Minibinder design against an LA2681-like HEPN domain-containing protein

The starting design is a 76-residue helical minibinder that lays its first two helices against a mostly helical surface of the target, an LA2681-like HEPN domain-containing protein from Thermomonas carbonis.

Target sequence: MSKVWIPTSKQHELLFAELGRCVYVFQGIEARLKMMLPHLIPPGKDASLAGEDPSNWRLYLDSKNTLGPLIQKLKEHVDSSHPELLDRDWTQIVKYRNEVMHHYVEQPFSRLDTESKFYEALNFLRHRRETAVPLLLILQDICIGLIDRLESDGAHTESIKLQWRAPNNSFKPRPLRGSA

Starting design: MSEEAEYISSPAFNIVAVILLIAKRNGRSPLIDAVKEQLKKNPELLKKFIKYAKYVKKNSPKGKEVAEEALKLLEE

In silico complex, binder last:
Amino acid sequence: MSKVWIPTSKQHELLFAELGRCVYVFQGIEARLKMMLPHLIPPGKDASLAGEDPSNWRLYLDSKNTLGPLIQKLKEHVDSSHPELLDRDWTQIVKYRNEVMHHYVEQPFSRLDTESKFYEALNFLRHRRETAVPLLLILQDICIGLIDRLESDGAHTESIKLQWRAPNNSFKPRPLRGSA
Amino acid sequence: MSEEAEYISSPAFNIVAVILLIAKRNGRSPLIDAVKEQLKKNPELLKKFIKYAKYVKKNSPKGKEVAEEALKLLEE
């Protein structure tokens, strides 16, 4: 055996941090979709959505539904004349989530036995996070706006809104090229 | 479509459009209004959404009708 490359502690920490950020981003998207679904679909239209009472959505949020079933539920309610809305880009987000959550160790670079594989792993995770972060942030804004319209107690409303804000430094979107 | 437009908009535009269309079909005005209000509070993000929707309207035969409906609902 002539040579063995292994990642440094700092390189491992970078990968673990990026993996953690991916998990939070995809779980954040799931949670916000779960929050909005009862307000998109009226009571009695879909019994699988916490019965007919939107106030029971905490029970649905505690369920084991994942991003794929949530997307399928939205597809069931989209007019068939607009199938392209959900096919490519939503499939990509579900695919990226599954690659990070379930198939990361299946990737050729996961062995981390060369420096090139370390950078492949880091870029793989960063690309998926950066693709998904804008979706998380817009869903957050929608959820916060919905809370403002459904709650009557301002102090209670602000407390709830803090629960739905993503941690700012780990999930900031990448700046647009050419500035903004 | 430019790399910048692709970065900003593809999944977020599709999600906003899906939410608006379902909410419109089901008469869920509070959610439509919530989307509009939050985009007004974030004018740079709203401008990016409008630019991307106009790009899709002009350049995507499959996405044209969706982009027109989203622009109509968002612009008032």
């Amino acid at each position: 055996m002539s040579k063995v490359w292994i990642p440094t502690s700092k390189q491992h920490e970078l990968l673990f941090a990026e993996l953690g950020r991916c998990v939070y981003v995809f779980q954040g998207i799931e949670a916000r979709l779960k929050m909005m679904l009862p307000h998109l679909i009226p009571p009695g239209k879909d019994a699988s959505l916490a019965g007919e009472d939107p106030s029971n959505w905490r029970l649905y949020l505690d369920s084991k539904n994942t991003l794929g079933p949530l997307i399928q539920k939205l597809k069931e309610h989209v007019d068939s004349s607009h199938p392209e809305l959900l096919d490519r880009d939503w499939t990509q987000i579900v695919k990226y989530r599954n690659e990070v959550m379930h198939h990361y160790v299946e990737q050729p670079f996961s062995r981390l036995d060369t420096e090139s594989k370390f950078y492949e792993a880091l870029n793989f995770l960063r690309h998926r996070r950066e693709t998904a972060v804008p979706l998380l942030l817009i869903l957050q804004d929608i959820c916060i706006g919905l809370i403002d319209r459904l709650e009557s107690d301002g102090a209670h409303t602000e407390s709830i809104k803090l629960q739905w804000r993503a941690p700012n430094n780990s999930f900031k979107p990448r700046p647009l090229r050419g500035s903004a | 479509m430019s790399e910048e437009a692709e970065y900003i908009s593809s999944p977020a535009f599709n999600i906003v459009a899906v939410i608006l269309l379902i909410a419109k079909r089901n008469g869920r005005s509070p959610l439509i209004d919530a989307v509009k209000e939050q985009l007004k509070k974030n004018p740079e993000l709203l401008k990016k959404f409008i630019k991307y929707a106009k790009y899709v309207k002009k350049n995507s035969p499959k996405g044209k009708e969706v982009a027109e409906e989203a622009l109509k609902l968002l612009e008032e």

In helix 1, Ile15, Val18, Ile19 and Ile22 cover a hydrophobic patch that includes the target's Leu40, Val78, Leu86 and Trp90. Helix 2 runs along target Ile142, Leu146 and Arg149, and Arg28, in the loop between the helices, hydrogen-bonds to the target's backbone. All structures and binding effects here, however believable, are computed rather than measured. Swaps always refer to binder residues.

1. S10N/P11I is predicted to leave binding about the same. Ser10 hydrogen-bonds to target Asp89, which Asn10 only grazes. Ile11 keeps the proline's contact with target Ile93 and also reaches Asp89, so a loss and a gain may cancel. The starting design stays.

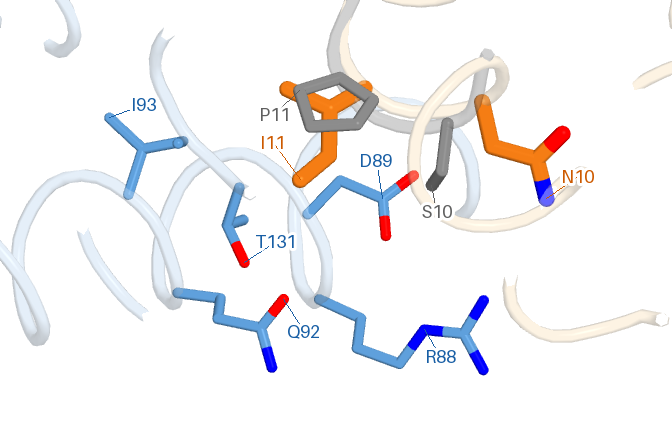
S10N and P11I near target Asp89, Gln92 and Ile93, with old side chains gray, new ones orange and target residues blue. Throughout, dashed lines are the polar contacts of just the one model drawn; only those that persist from model to model count as bonds in the text.

2. E3Q/A23E is predicted to weaken binding. Glu3 has no lasting contact with the target, and Ala23 just brushes target Leu40. The mutant cannot be placed reliably, so its contacts are unknown, though a charge beside that leucine is a plausible cost. Neither swap is kept.

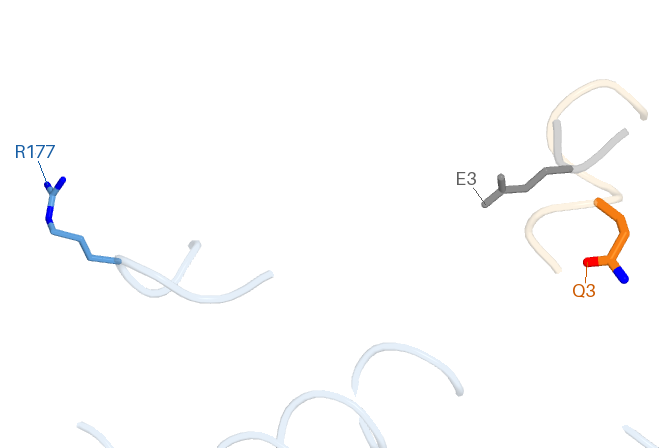
E3Q with target Arg177.

3. With R28Y/E37R, binding is predicted to weaken. Arg28 hydrogen-bonds to the backbone of target Pro38 and His39, and Glu37 forms a salt bridge with target Arg149. No trustworthy arrangement emerges for the mutant, but Arg37 would put a positive charge where an acid pairs with another arginine. Both swaps are dropped.

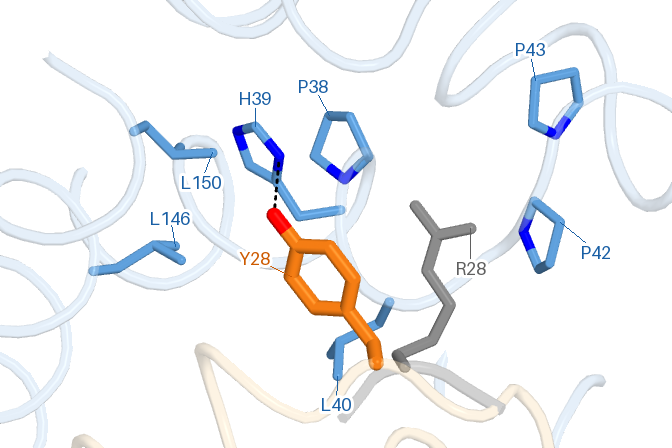
R28Y beside target Pro38, His39, Leu40 and Pro42.

4. I22H/E44S is predicted to impair binding and is set aside. Ile22 rests on target Leu40, His77 and Val78, whereas Glu44 makes no steady contact. How the mutant sits is uncertain, but a polar ring may suit this greasy spot poorly.

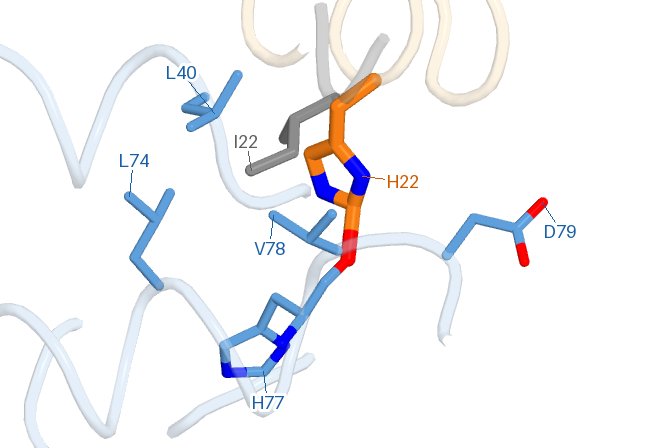
I22H among target Leu40, Leu74, His77 and Val78.

5. The mutant I22N/L31F is also predicted to weaken binding. It replaces Ile22 and Leu31, which both lie against target Leu40, with Leu31 touching target Leu146 as well. Without a dependable model of the complex, the polar amide and the bulky ring are both suspects. The starting design remains the best design so far.

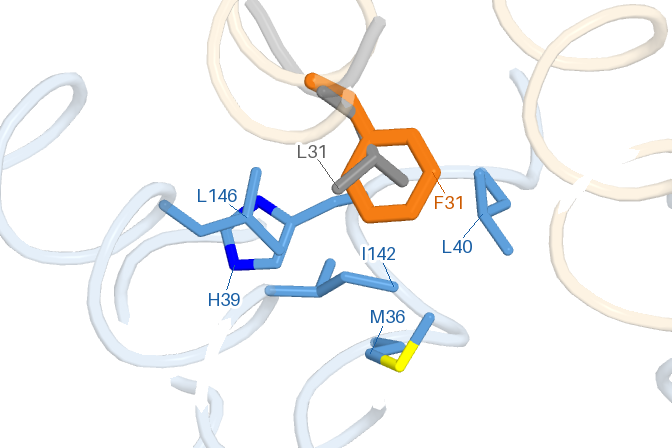
L31F near target Met36, His39, Leu40 and Leu146.

6. R28T/E65P makes little difference to predicted binding. Thr28 gives up the arginine's contacts with target Pro38 and Leu40, yet still hydrogen-bonds to the His39 backbone and touches Pro42, which may be enough. Pro65 loses only a glancing contact with target His82. The pair is not carried forward.

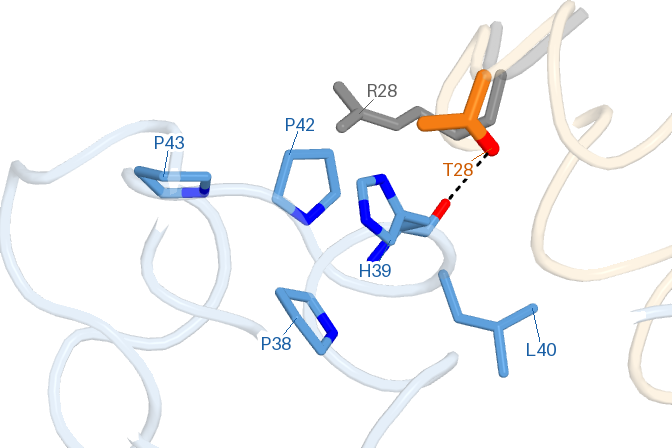
R28T with target Pro38, His39, Leu40 and Pro42.

7. V18Q/P30L/Q38R is predicted to improve binding. Val18 lies on target Leu85 and Leu86; Gln18 keeps the Leu86 contact and adds a hydrogen bond to Trp90. Leu30 settles onto target Leu146 and Arg149, which the proline hardly reaches. Arg38 turns a simple contact with target Asp141 into a salt bridge, although it comes close to the like-charged target Arg165. Any of these could contribute, and the mutant becomes the best design so far.

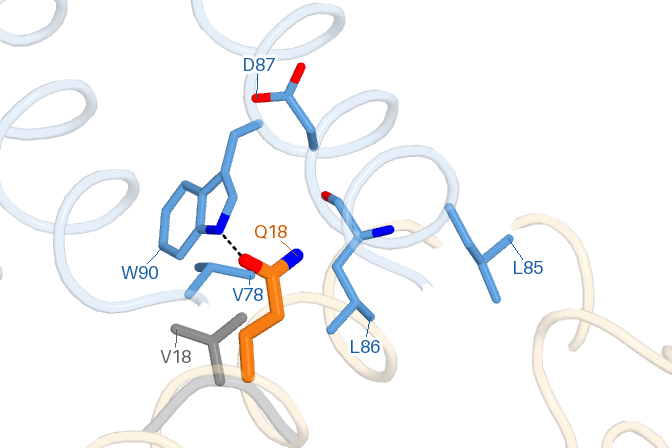
V18Q beside target Leu85, Leu86 and Trp90.

8. M1Y/I19M is predicted to have no appreciable effect on binding. Tyr1 loses the methionine's faint contact with target Arg177. Ile19 touches target Met36 in the best design so far, and the longer Met19 also reaches Leu40 and Leu139. The added packing brings no evident gain, and mutant 7 stands.

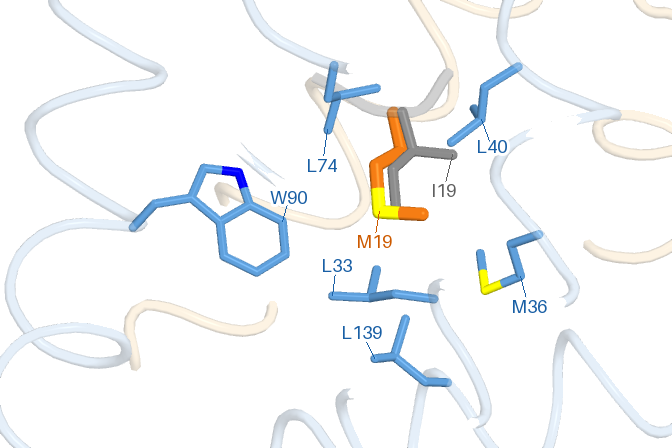
I19M among target Met36, Leu40 and Leu139.

9. I22Y/R28E is predicted to impair binding. Ile22 sits against target Leu40 and Val78, and Arg28 hydrogen-bonds to the backbone of target Pro38 and Ile41. The mutant's placement is unresolved. Tyrosine may be too large for its site, and glutamate's side chain cannot donate hydrogen bonds to backbone carbonyls. Both are discarded.

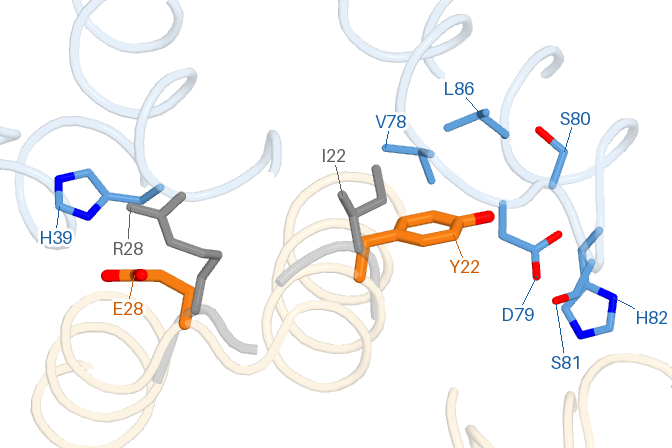
I22Y and R28E with target His39, Val78, Asp79 and Leu86.

10. V35I/K54E is predicted to strengthen binding. Ile35 meets target Ile142 just as the valine does, and position 54 stays off the interface. Elsewhere, Leu31 picks up target His39 and Glu65 gains a hydrogen bond to target His82, while Pro11 loses target Asp89. The larger isoleucine may fit more snugly, but the contacts do not settle the cause. This is now the best design so far.

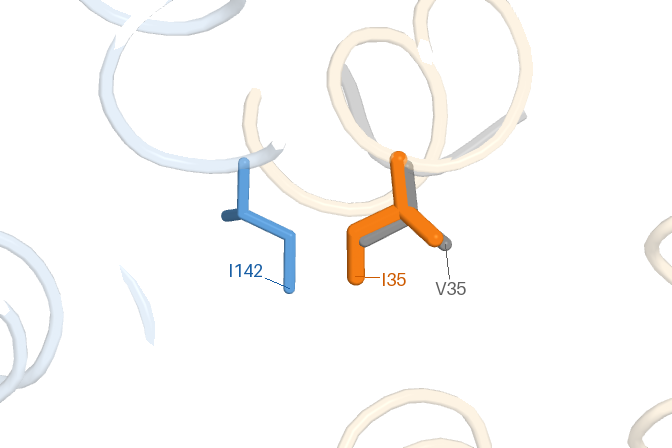
V35I against target Ile142.

11. For I22N/L31V/R38Y, the prediction is weaker binding. Asn22 leaves target Leu40 for Val78 and a hydrogen bond to the Asp79 backbone. The shorter Val31 no longer reaches target Met36. Tyr38 lies against target Ile138 and Asp141 but forfeits the salt bridge. The binder also shifts, and with so many changes no single swap can be blamed. Mutant 10 is retained.

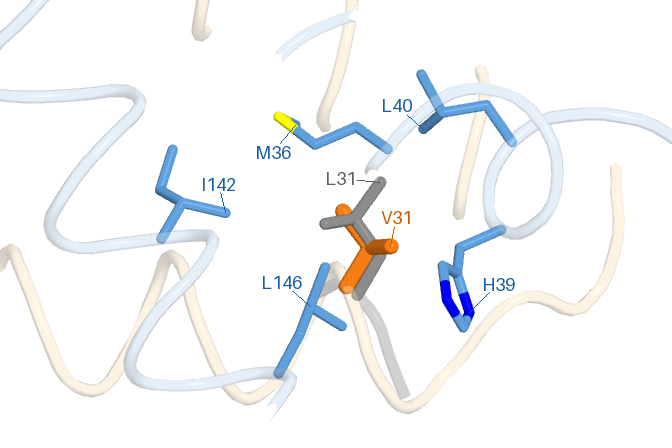
L31V near target Met36, His39, Leu40 and Leu146.

12. Q18K/L31A is predicted to weaken binding. Lys18 trades the glutamine's hydrogen bonds to target Asp89 and Trp90 for salt bridges with Asp87 and Asp89. Ala31 touches only target His39, abandoning Met36, Leu40 and Leu146. The new charge pairs apparently cannot make up for what is lost, and neither swap is adopted.

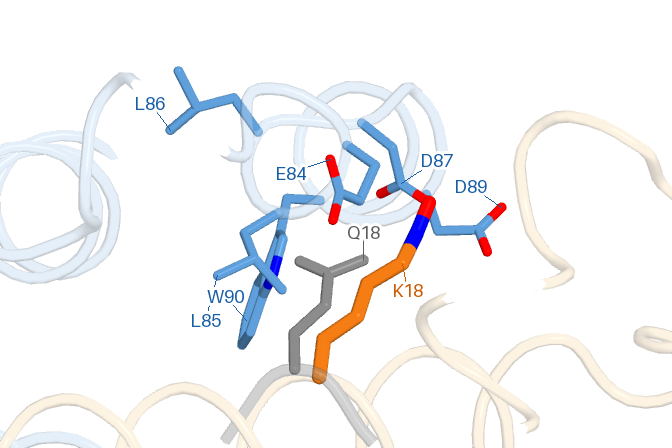
Q18K with target Leu85, Asp87, Asp89 and Trp90.

13. Y7D/R28M/D33Y is predicted to impair binding. Position 7 has no steady contact before or after, and Tyr33 leans on target Arg149 as the aspartate does, though without a complementary charge. Met28 still lies along target His39 and Leu40 but makes none of the arginine's backbone hydrogen bonds, a likely cost. Mutant 10 stays.

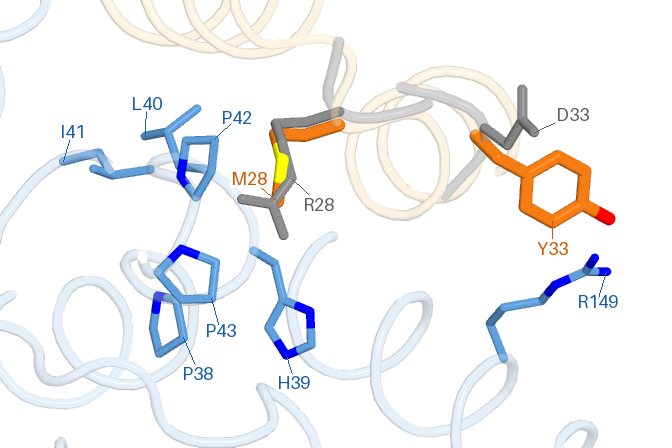
R28M and D33Y with target Pro38, His39, Leu40, Ile41 and Arg149.

14. Binding is predicted to weaken with P11Q/A23L. Pro11 touches target Thr131, whereas Gln11 meets Asp89 and Ile93. Leu23 presses on target Leu40, which the alanine only skims. The binder moves, and Ile19 loses target Trp90 while Arg28 loses its bond to target Pro38. The leucine may be wedging the surfaces apart, although it is not tested alone. The mutant is dropped.

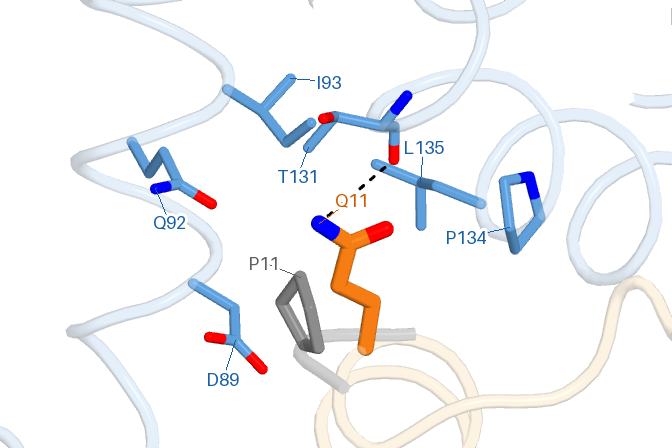
P11Q near target Asp89, Ile93 and Thr131.

15. P11I/A34V is predicted to improve binding greatly. Ile11 exchanges the proline's contact with target Thr131 for Asp89, Gln92 and Ile93. Val34 keeps the alanine's contacts with target Gly145 and Leu146 and extends to Ile142 and Arg149. Tyr7 also gains a hydrogen bond to target Asp89, and Ile8 meets target Thr131. P11I brings no net gain in mutant 1, but its partner swap and background differ there, so the credit cannot be assigned to A34V alone. Both are kept.

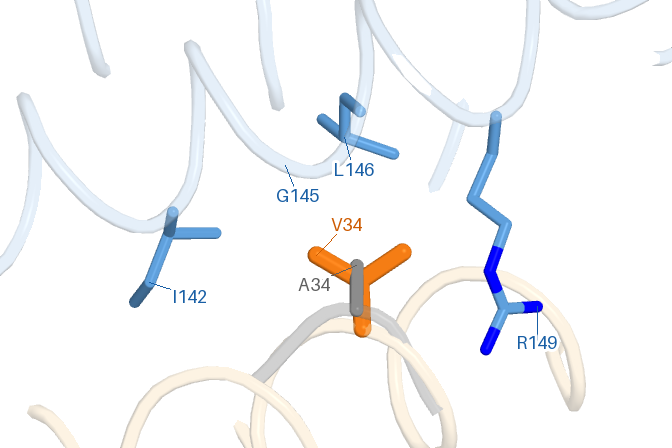
A34V against target Ile142, Gly145, Leu146 and Arg149.

Mutant 15 is the best design overall, carrying P11I/V18Q/P30L/A34V/V35I/Q38R/K54E. It is predicted to bind far better than the starting design, and its interface is modelled with confidence.

Final design: MSEEAEYISSIAFNIVAQILLIAKRNGRSLLIDVIKERLKKNPELLKKFIKYAEYVKKNSPKGKEVAEEALKLLEE

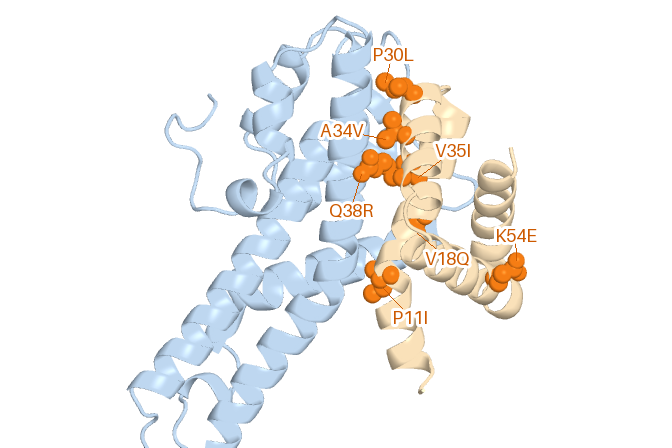
The final complex, with the target pale blue, the binder pale orange and side chains that differ from the start as orange spheres.

For this target, the predictions favor an aliphatic core with polar partners around it. Binder Ile15, Ile19, Ile22 and Leu31 cover the patch around target Met36, Leu40 and Trp90, and Ile11 extends the packing to target Ile93. Leu30, Val34 and Ile35 supply branched hydrophobic side chains along target Ile142 and Leu146. Most gains come from mutants that include a modest enlargement of a nonpolar residue in helix 2.

Among polar contacts, the predictions favor glutamine at binder position 18 for target Asp89 and Trp90, an acid at 37 for target Arg149, and arginine at 38 for target Asp141 and Asp148. Position 28 appears to need a hydrogen bond to the target backbone around His39, which arginine or threonine can provide.

The changes to avoid, with the caveat that each is tested alongside other swaps, are polar or aromatic replacements for Ile22, smaller or aromatic replacements for Leu31, and charge or bulk at Ala23. All three binder positions face target Leu40. The predictions also disfavor mutants that put lysine at 18, put tyrosine, glutamate or methionine at 28, or break the salt bridges at 37 and 38.